Designing a minibinder against a cyanobacterial tRNA pseudouridine synthase

This site on tRNA pseudouridine synthase from Cyanophyceae poses a mixed chemical problem. Its strands and loops present small nonpolar side chains beside exposed backbone and positively charged residues, so a binder has to cover greasy surface while finding partners for the polar groups it buries.

The target sequence: MANNQTLLQRVALVIQYQGTNFHGWQRQPNQRTVQEEIENTISSVINKPVTLHGAGRTDAGVHAAAQVAHFDVSGPIPAHKWATILNSRLSNDILIRGSKKKSKILSLL

The starting binder, a helical protein of 72 residues: AFPHREEAERVIGYLFEDERDRARFRRLASGYLAEAERLYRGATSPEEKERYAAEGRRRLNAFYDAMQRELQ

The predicted pose of the binder on its target:
């Protein structure tokens, strides 16, 4: 079997959440954060650890803007199905509005 | 500025590398947002702005649903 089947694909997510229930986006020890909940949920599906990389504005004055983020994953799940899969498992205060395959661009913001 | 337009532009720019795709999805987003944006820009009180921003949110969410259906 060709080793290209083991390459990571990059999945981008559009994430909405109710910020009042979280200690922000960024993962922190002993705090409920959006990054950790989504990472744990992805990890529960693929049985491997994953890092979710947030992108976009960090300004606290932004209206209820959606957060955009990506993760790299191997396996058979098509990128566009991740939104449905994650929404079926995430708590009702996080909603994935979209998921899509993205070119692997490691340093781009 | 209409914050939901700004959000849509940021999301589209992040999701799509191809300018043809970005232009296509900007057009789709505009179809969902244009009326709410017009009303928001014309609002004369903070209460009206908040009401039209809430409508904008519902329209933006519908755009995300339509976008996701096209991505499969």

Every structure and binding outcome here comes from computation rather than experiment. Each trial mutates the incumbent, the best design so far, and is compared with it.

1. Q: In the binder's first helix, Pro3 rests on target His63. Binder Tyr14 lies against target Ala12, Ala55, Val68, Ala69 and Lys102, hydrogen bonding to His70 and, through its own backbone, to Lys102. What do P3G and Y14F do?

A: Predicted affinity falls sharply, and no reliable bound structure emerges. Phenylalanine lacks the hydroxyl available to bond with target His70, and glycine may loosen the helix, so either mutation could be responsible.

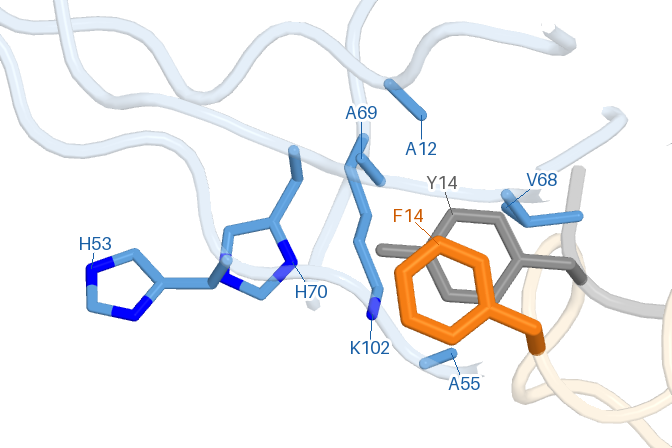
Y14F near target Ala12, Val68 and His70, with the old side chain gray, the new one orange and target residues blue. Throughout, dashed lines are the polar contacts of just the one model drawn; the text follows the consensus of the predictions, so the two can differ.

2. Q: Binder Gln68, in the third helix, touches target Gly98 and hydrogen bonds to the backbone of His80 and Ser99. How does Q68E fare?

A: The variant is predicted to bind far worse and cannot be placed with confidence. Glutamine's amide can donate hydrogen bonds to backbone carbonyls, whereas glutamate cannot, which probably explains the loss.

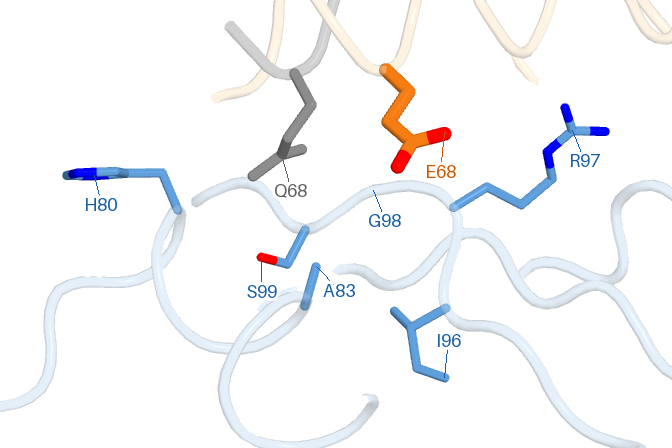
Q68E beside target His80, Gly98 and Ser99.

3. Q: Binder Gln72, at the chain's end, leans on target His80, whose backbone also bonds with binder Gln68. What happens with Q68E and Q72L together?

A: The predicted effect is strongly negative, and the binding position is again uncertain. Q68E alone could account for this, and the leucine does not rescue it.

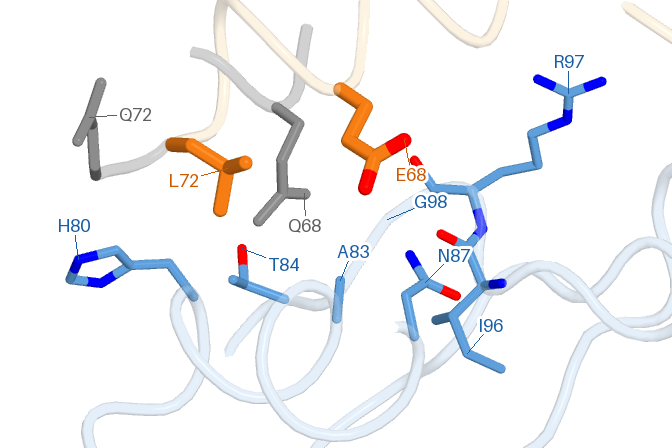
Q68E and Q72L near target His80, Thr84 and Gly98.

4. Q: In the third helix, binder Arg57 hydrogen bonds to the backbone of target Ala64, as binder Gln68 does to target His80 and Ser99. What about R57E with Q68E?

A: Predicted affinity falls steeply, with no trustworthy complex to inspect. Glutamate at binder position 68 is the likely common cause, leaving the effect of R57E unknown.

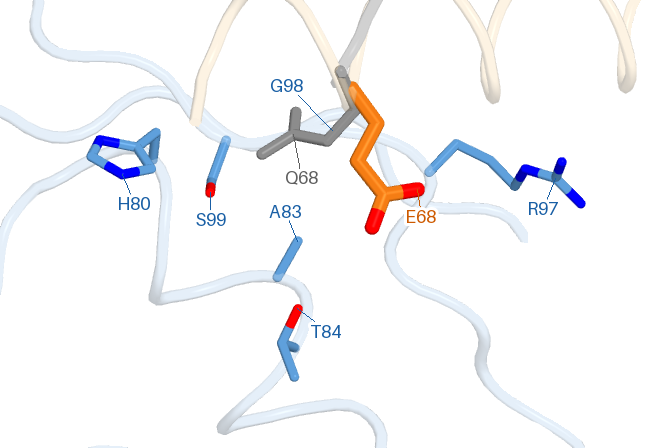
Q68E, with the variant laid onto the earlier design's pose, near target His80, Gly98 and Ser99.

5. Q: Binder Ala1 has no lasting target contact. Binder Asn61, in the third helix, hydrogen bonds to target Gln16 and lies against Arg97, bonding to it through its own backbone. What follows from A1S and N61D?

A: Predicted affinity rises, and both mutations enter the incumbent. Asp61 keeps the asparagine's contacts and adds a salt bridge to target Arg97, while Ser1 stays unengaged. Elsewhere, binder Glu17 gains a hydrogen bond to target Ser103, and binder Tyr14 stops packing against target Lys102. The charge pair plausibly explains the gain, though N61D is not tested alone.

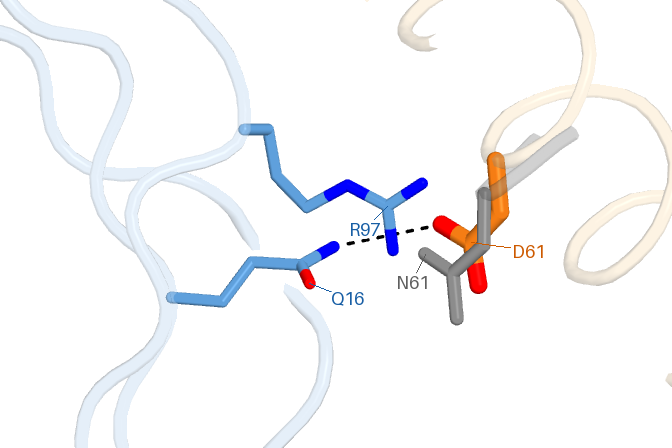
N61D with target Gln16 and Arg97.

6. Q: Binder Leu15, in the first helix, sits against target Ala12, Val14 and Lys100, and its backbone bonds to that lysine. What does L15M do?

A: This variant is predicted to bind better and becomes the incumbent. Met15 retains the backbone bond and the contacts with target Ala12 and Val14, trading packing against Lys100 for Leu13 and Ser99. Its longer, unbranched side chain probably fits the strand surface more closely.

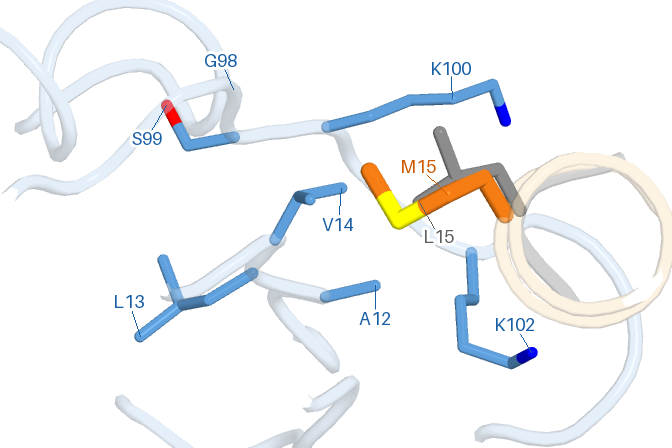
L15M among target Ala12, Leu13, Val14 and Ser99.

7. Q: Binder Asp61 links target Gln16 and Arg97, while binder Tyr64, a turn along the helix, covers target Ala66 and Arg97. How do D61E and Y64F fare?

A: The pair is expected to hurt binding greatly. Glu61 only grazes target Arg97, losing the salt bridge and hydrogen bonds, while Phe64 keeps its packing and adds target Ala65. Among other shifts, binder Gln68 loses its bond to target Ser99. Glutamate may be too long here, although the missing tyrosine hydroxyl could also matter.

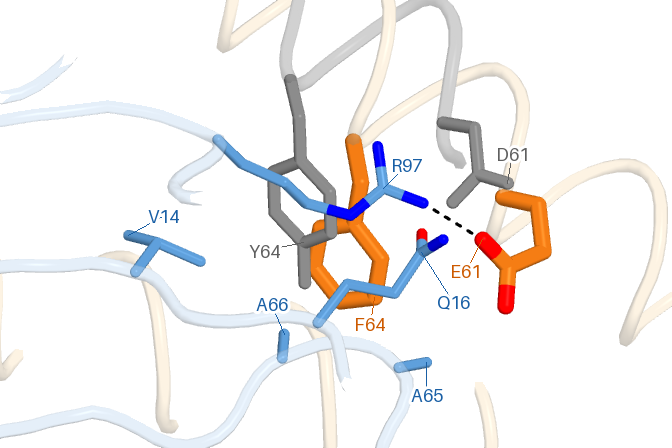
D61E and Y64F near target Gln16, Ala66 and Arg97.

8. Q: Binder Glu7, in the first helix, touches target Ala65 and Ala66 and bonds to the latter's backbone. Binder Leu71, in the third, meets target Lys100. What comes of E7M and L71H?

A: Predicted affinity falls. Met7 keeps only packing against target Ala66, and binder Arg10 also loses its bond to that residue's backbone. His71 still meets target Lys100. A weaker hold on the target loop seems likely, but the mutations are not separated.

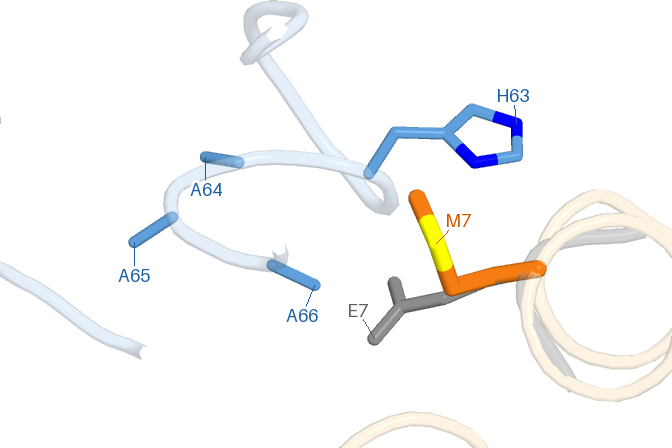
E7M beside target Ala65 and Ala66.

9. Q: Binder Ala34, in the second helix, makes no consistent contact with the target. What is the effect of A34S?

A: Predicted affinity is about the same, and the incumbent stands. Ser34 also lies away from the target, presumably leaving its hydroxyl nothing to contribute.

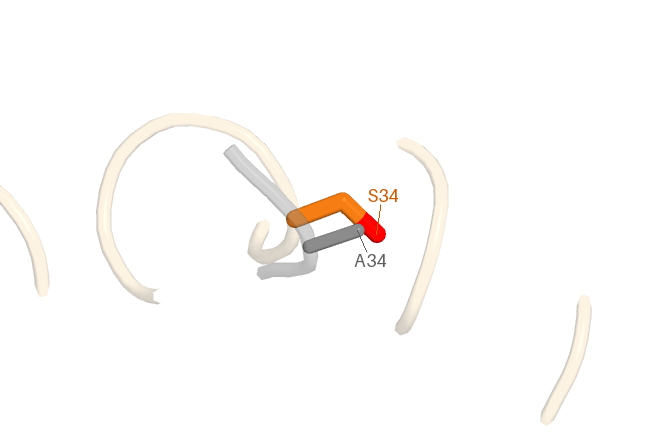
A34S, with no target residue close enough to draw.

10. Q: Binder Met67, in the third helix, just brushes target Val14. How does M67F fare?

A: The predicted effect is roughly neutral, so methionine stays. Phe67 makes fuller contact with target Val14 and some nearby packing is gained, but binder Gln68 loses its bond to target Ser99. The gains and losses may cancel.

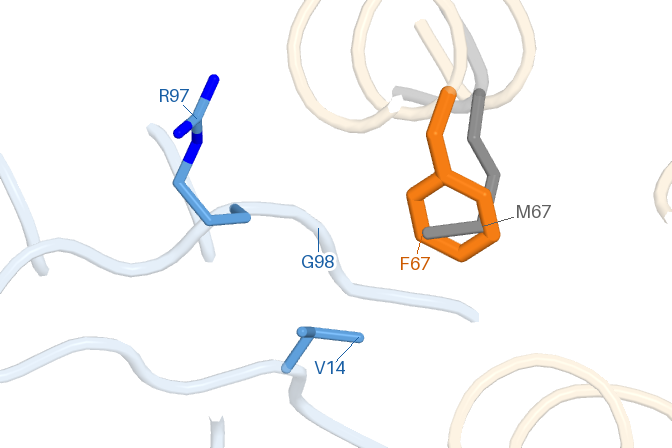
M67F near target Val14, Arg97 and Gly98.

11. Q: Binder Phe16, in the loop after the first helix, rests against target Lys100, and binder Asp61 bonds with target Gln16 and Arg97. What do F16V and D61L do?

A: The variant is predicted to bind much worse, with no dependable bound arrangement. Leucine cannot supply aspartate's salt bridge or side-chain hydrogen bond, and valine offers less surface than phenylalanine. Either loss could contribute.

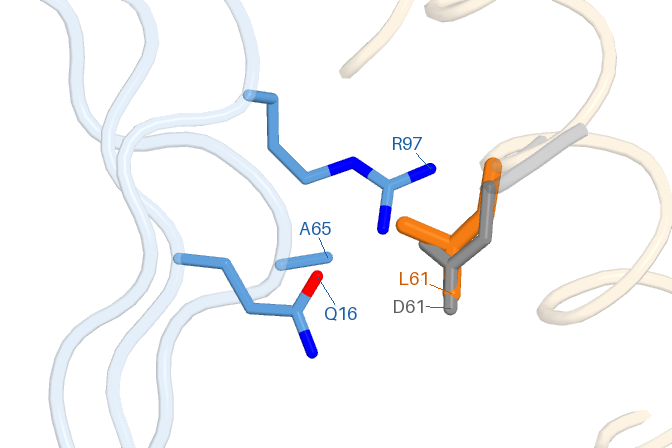
D61L near target Gln16, Ala65 and Arg97.

12. Q: Binder Glu7 holds the backbone of target Ala66, while binder Tyr14 covers an alanine and valine patch and bonds to target His70. What happens with E7Y and Y14V?

A: The predicted effect is large and negative, and the complex is too uncertain to read. Valine probably cannot span the patch, and its side chain cannot hydrogen bond, though a bulky ring at binder position 7 may hurt too.

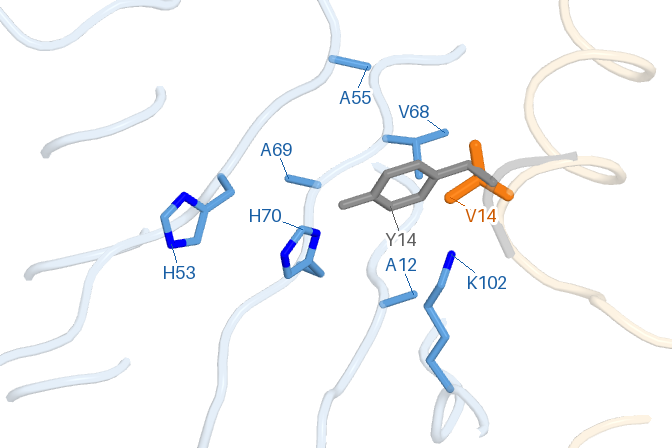
Y14V among target Ala12, Ala55, Val68 and His70.

13. Q: Binder Glu17, in a loop, forms a salt bridge with target Lys102, touches Lys104 and bonds to the backbone of Ser103. Binder Tyr64 lies on target Ala66 and Arg97. What about E17D with Y64F?

A: Predicted affinity falls a long way. Yet Asp17 keeps the salt bridge and backbone bond, shifting its packing to target Ser103, and Phe64 keeps its contacts. Binder Arg10 loses its bond to target Ala66, but the contacts do not explain so large a drop. Y64F also appears in trial 7, making it a suspect without isolating it.

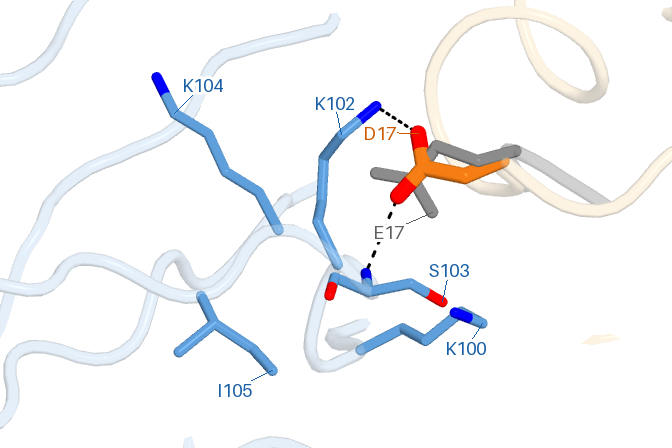
E17D beside target Lys102, Ser103 and Lys104.

14. Q: Binder Leu71 leans on target Lys100 from the end of the third helix. What does L71V do?

A: The mutation is expected neither to help nor to hurt much, and it is not kept. Val71 still reaches the lysine, suggesting that a smaller side chain suffices.

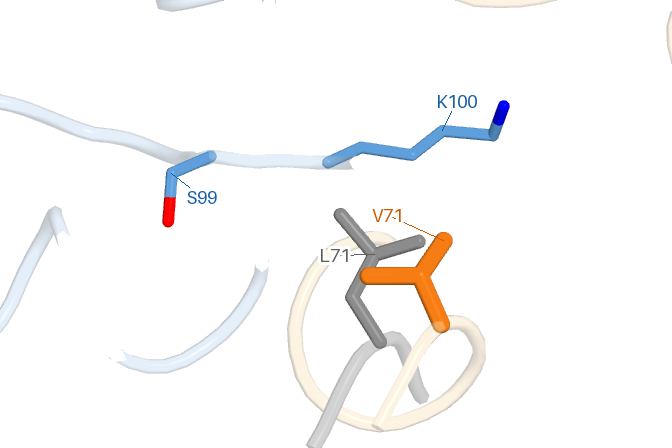
L71V with target Ser99 and Lys100.

15. Q: Binder Arg10, in the first helix, hydrogen bonds to the backbone of target Ala66. How does R10Y fare?

A: The variant is predicted to bind about as well as the incumbent, which remains. Tyr10 gives up the bond and settles against target Val68, perhaps an even exchange.

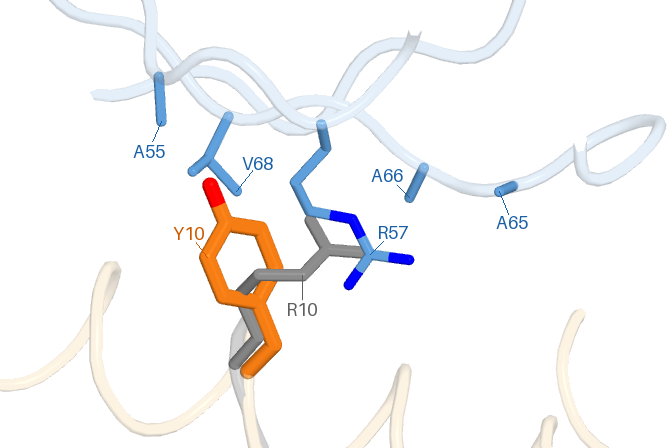
R10Y near target Ala66 and Val68.

16. Q: Neither binder His4, in the first helix, nor binder Asp21, in the second, contacts the target steadily. What follows from H4Q and D21E?

A: The predicted effect is positive, and both mutations are kept. Gln4 remains unengaged, and Glu21 only skims target Lys100. Attraction to that lysine or greater helix stability might help, but the contacts offer little explanation.

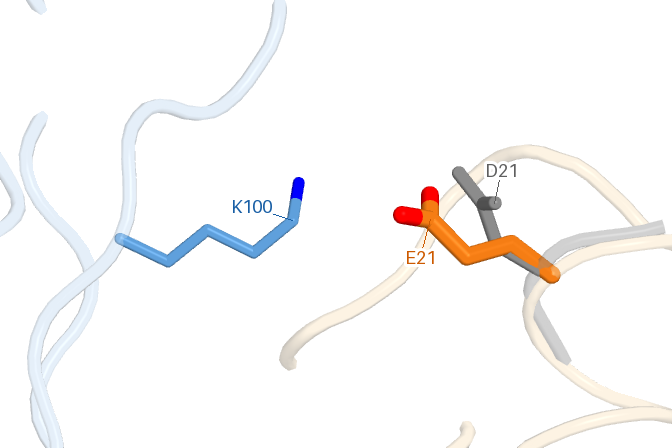
D21E with target Lys100.

The best design overall carries A1S, H4Q, L15M, D21E and N61D, and it is predicted to bind far better than the starting binder, with a confidently modelled interface.

Its sequence: SFPQREEAERVIGYMFEDERERARFRRLASGYLAEAERLYRGATSPEEKERYAAEGRRRLDAFYDAMQRELQ

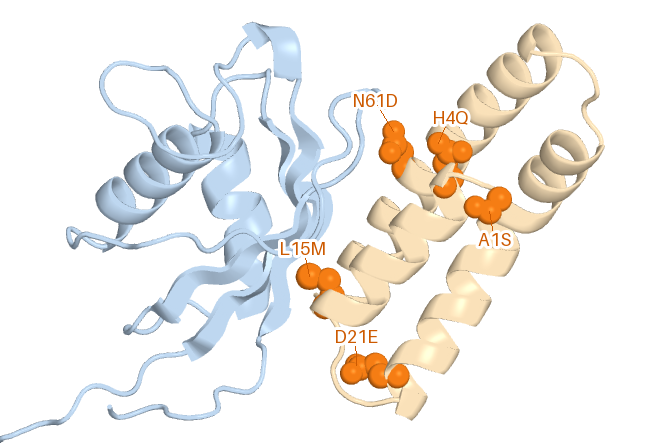
The final complex, with the target pale blue, the binder pale orange and side chains that differ from the start as orange spheres.

What does this target want from a binder? Along the binder's first helix, the predictions favor nonpolar coverage with polar anchors. Val11 and a flexible Met15 cover the strand surface around target Val14, binder Tyr14 combines ring packing with bonds to target His70, and binder Glu7 holds the backbone of target Ala66. In the following binder loop, Phe16 meets target Lys100, and Glu17 meets target Lys102 and Ser103.

On the third helix, the predictions favor short acidic side chains, Asp61 and Asp65, paired with target Arg97, and binder Tyr64 packed alongside. Binder position 68 appears to need a neutral hydrogen bond donor such as glutamine. There is more latitude at binder positions 10, 34, 67 and 71, each of which tolerates a substitution.

The clearest thing to avoid is glutamate at binder position 68. The predictions also discourage replacing binder Glu7, Tyr14, Glu17, Asp61 or Tyr64, although that evidence comes from paired mutations. At this site, even pairs of conservative changes, which alter only a methylene and a hydroxyl, can cost much of the predicted affinity.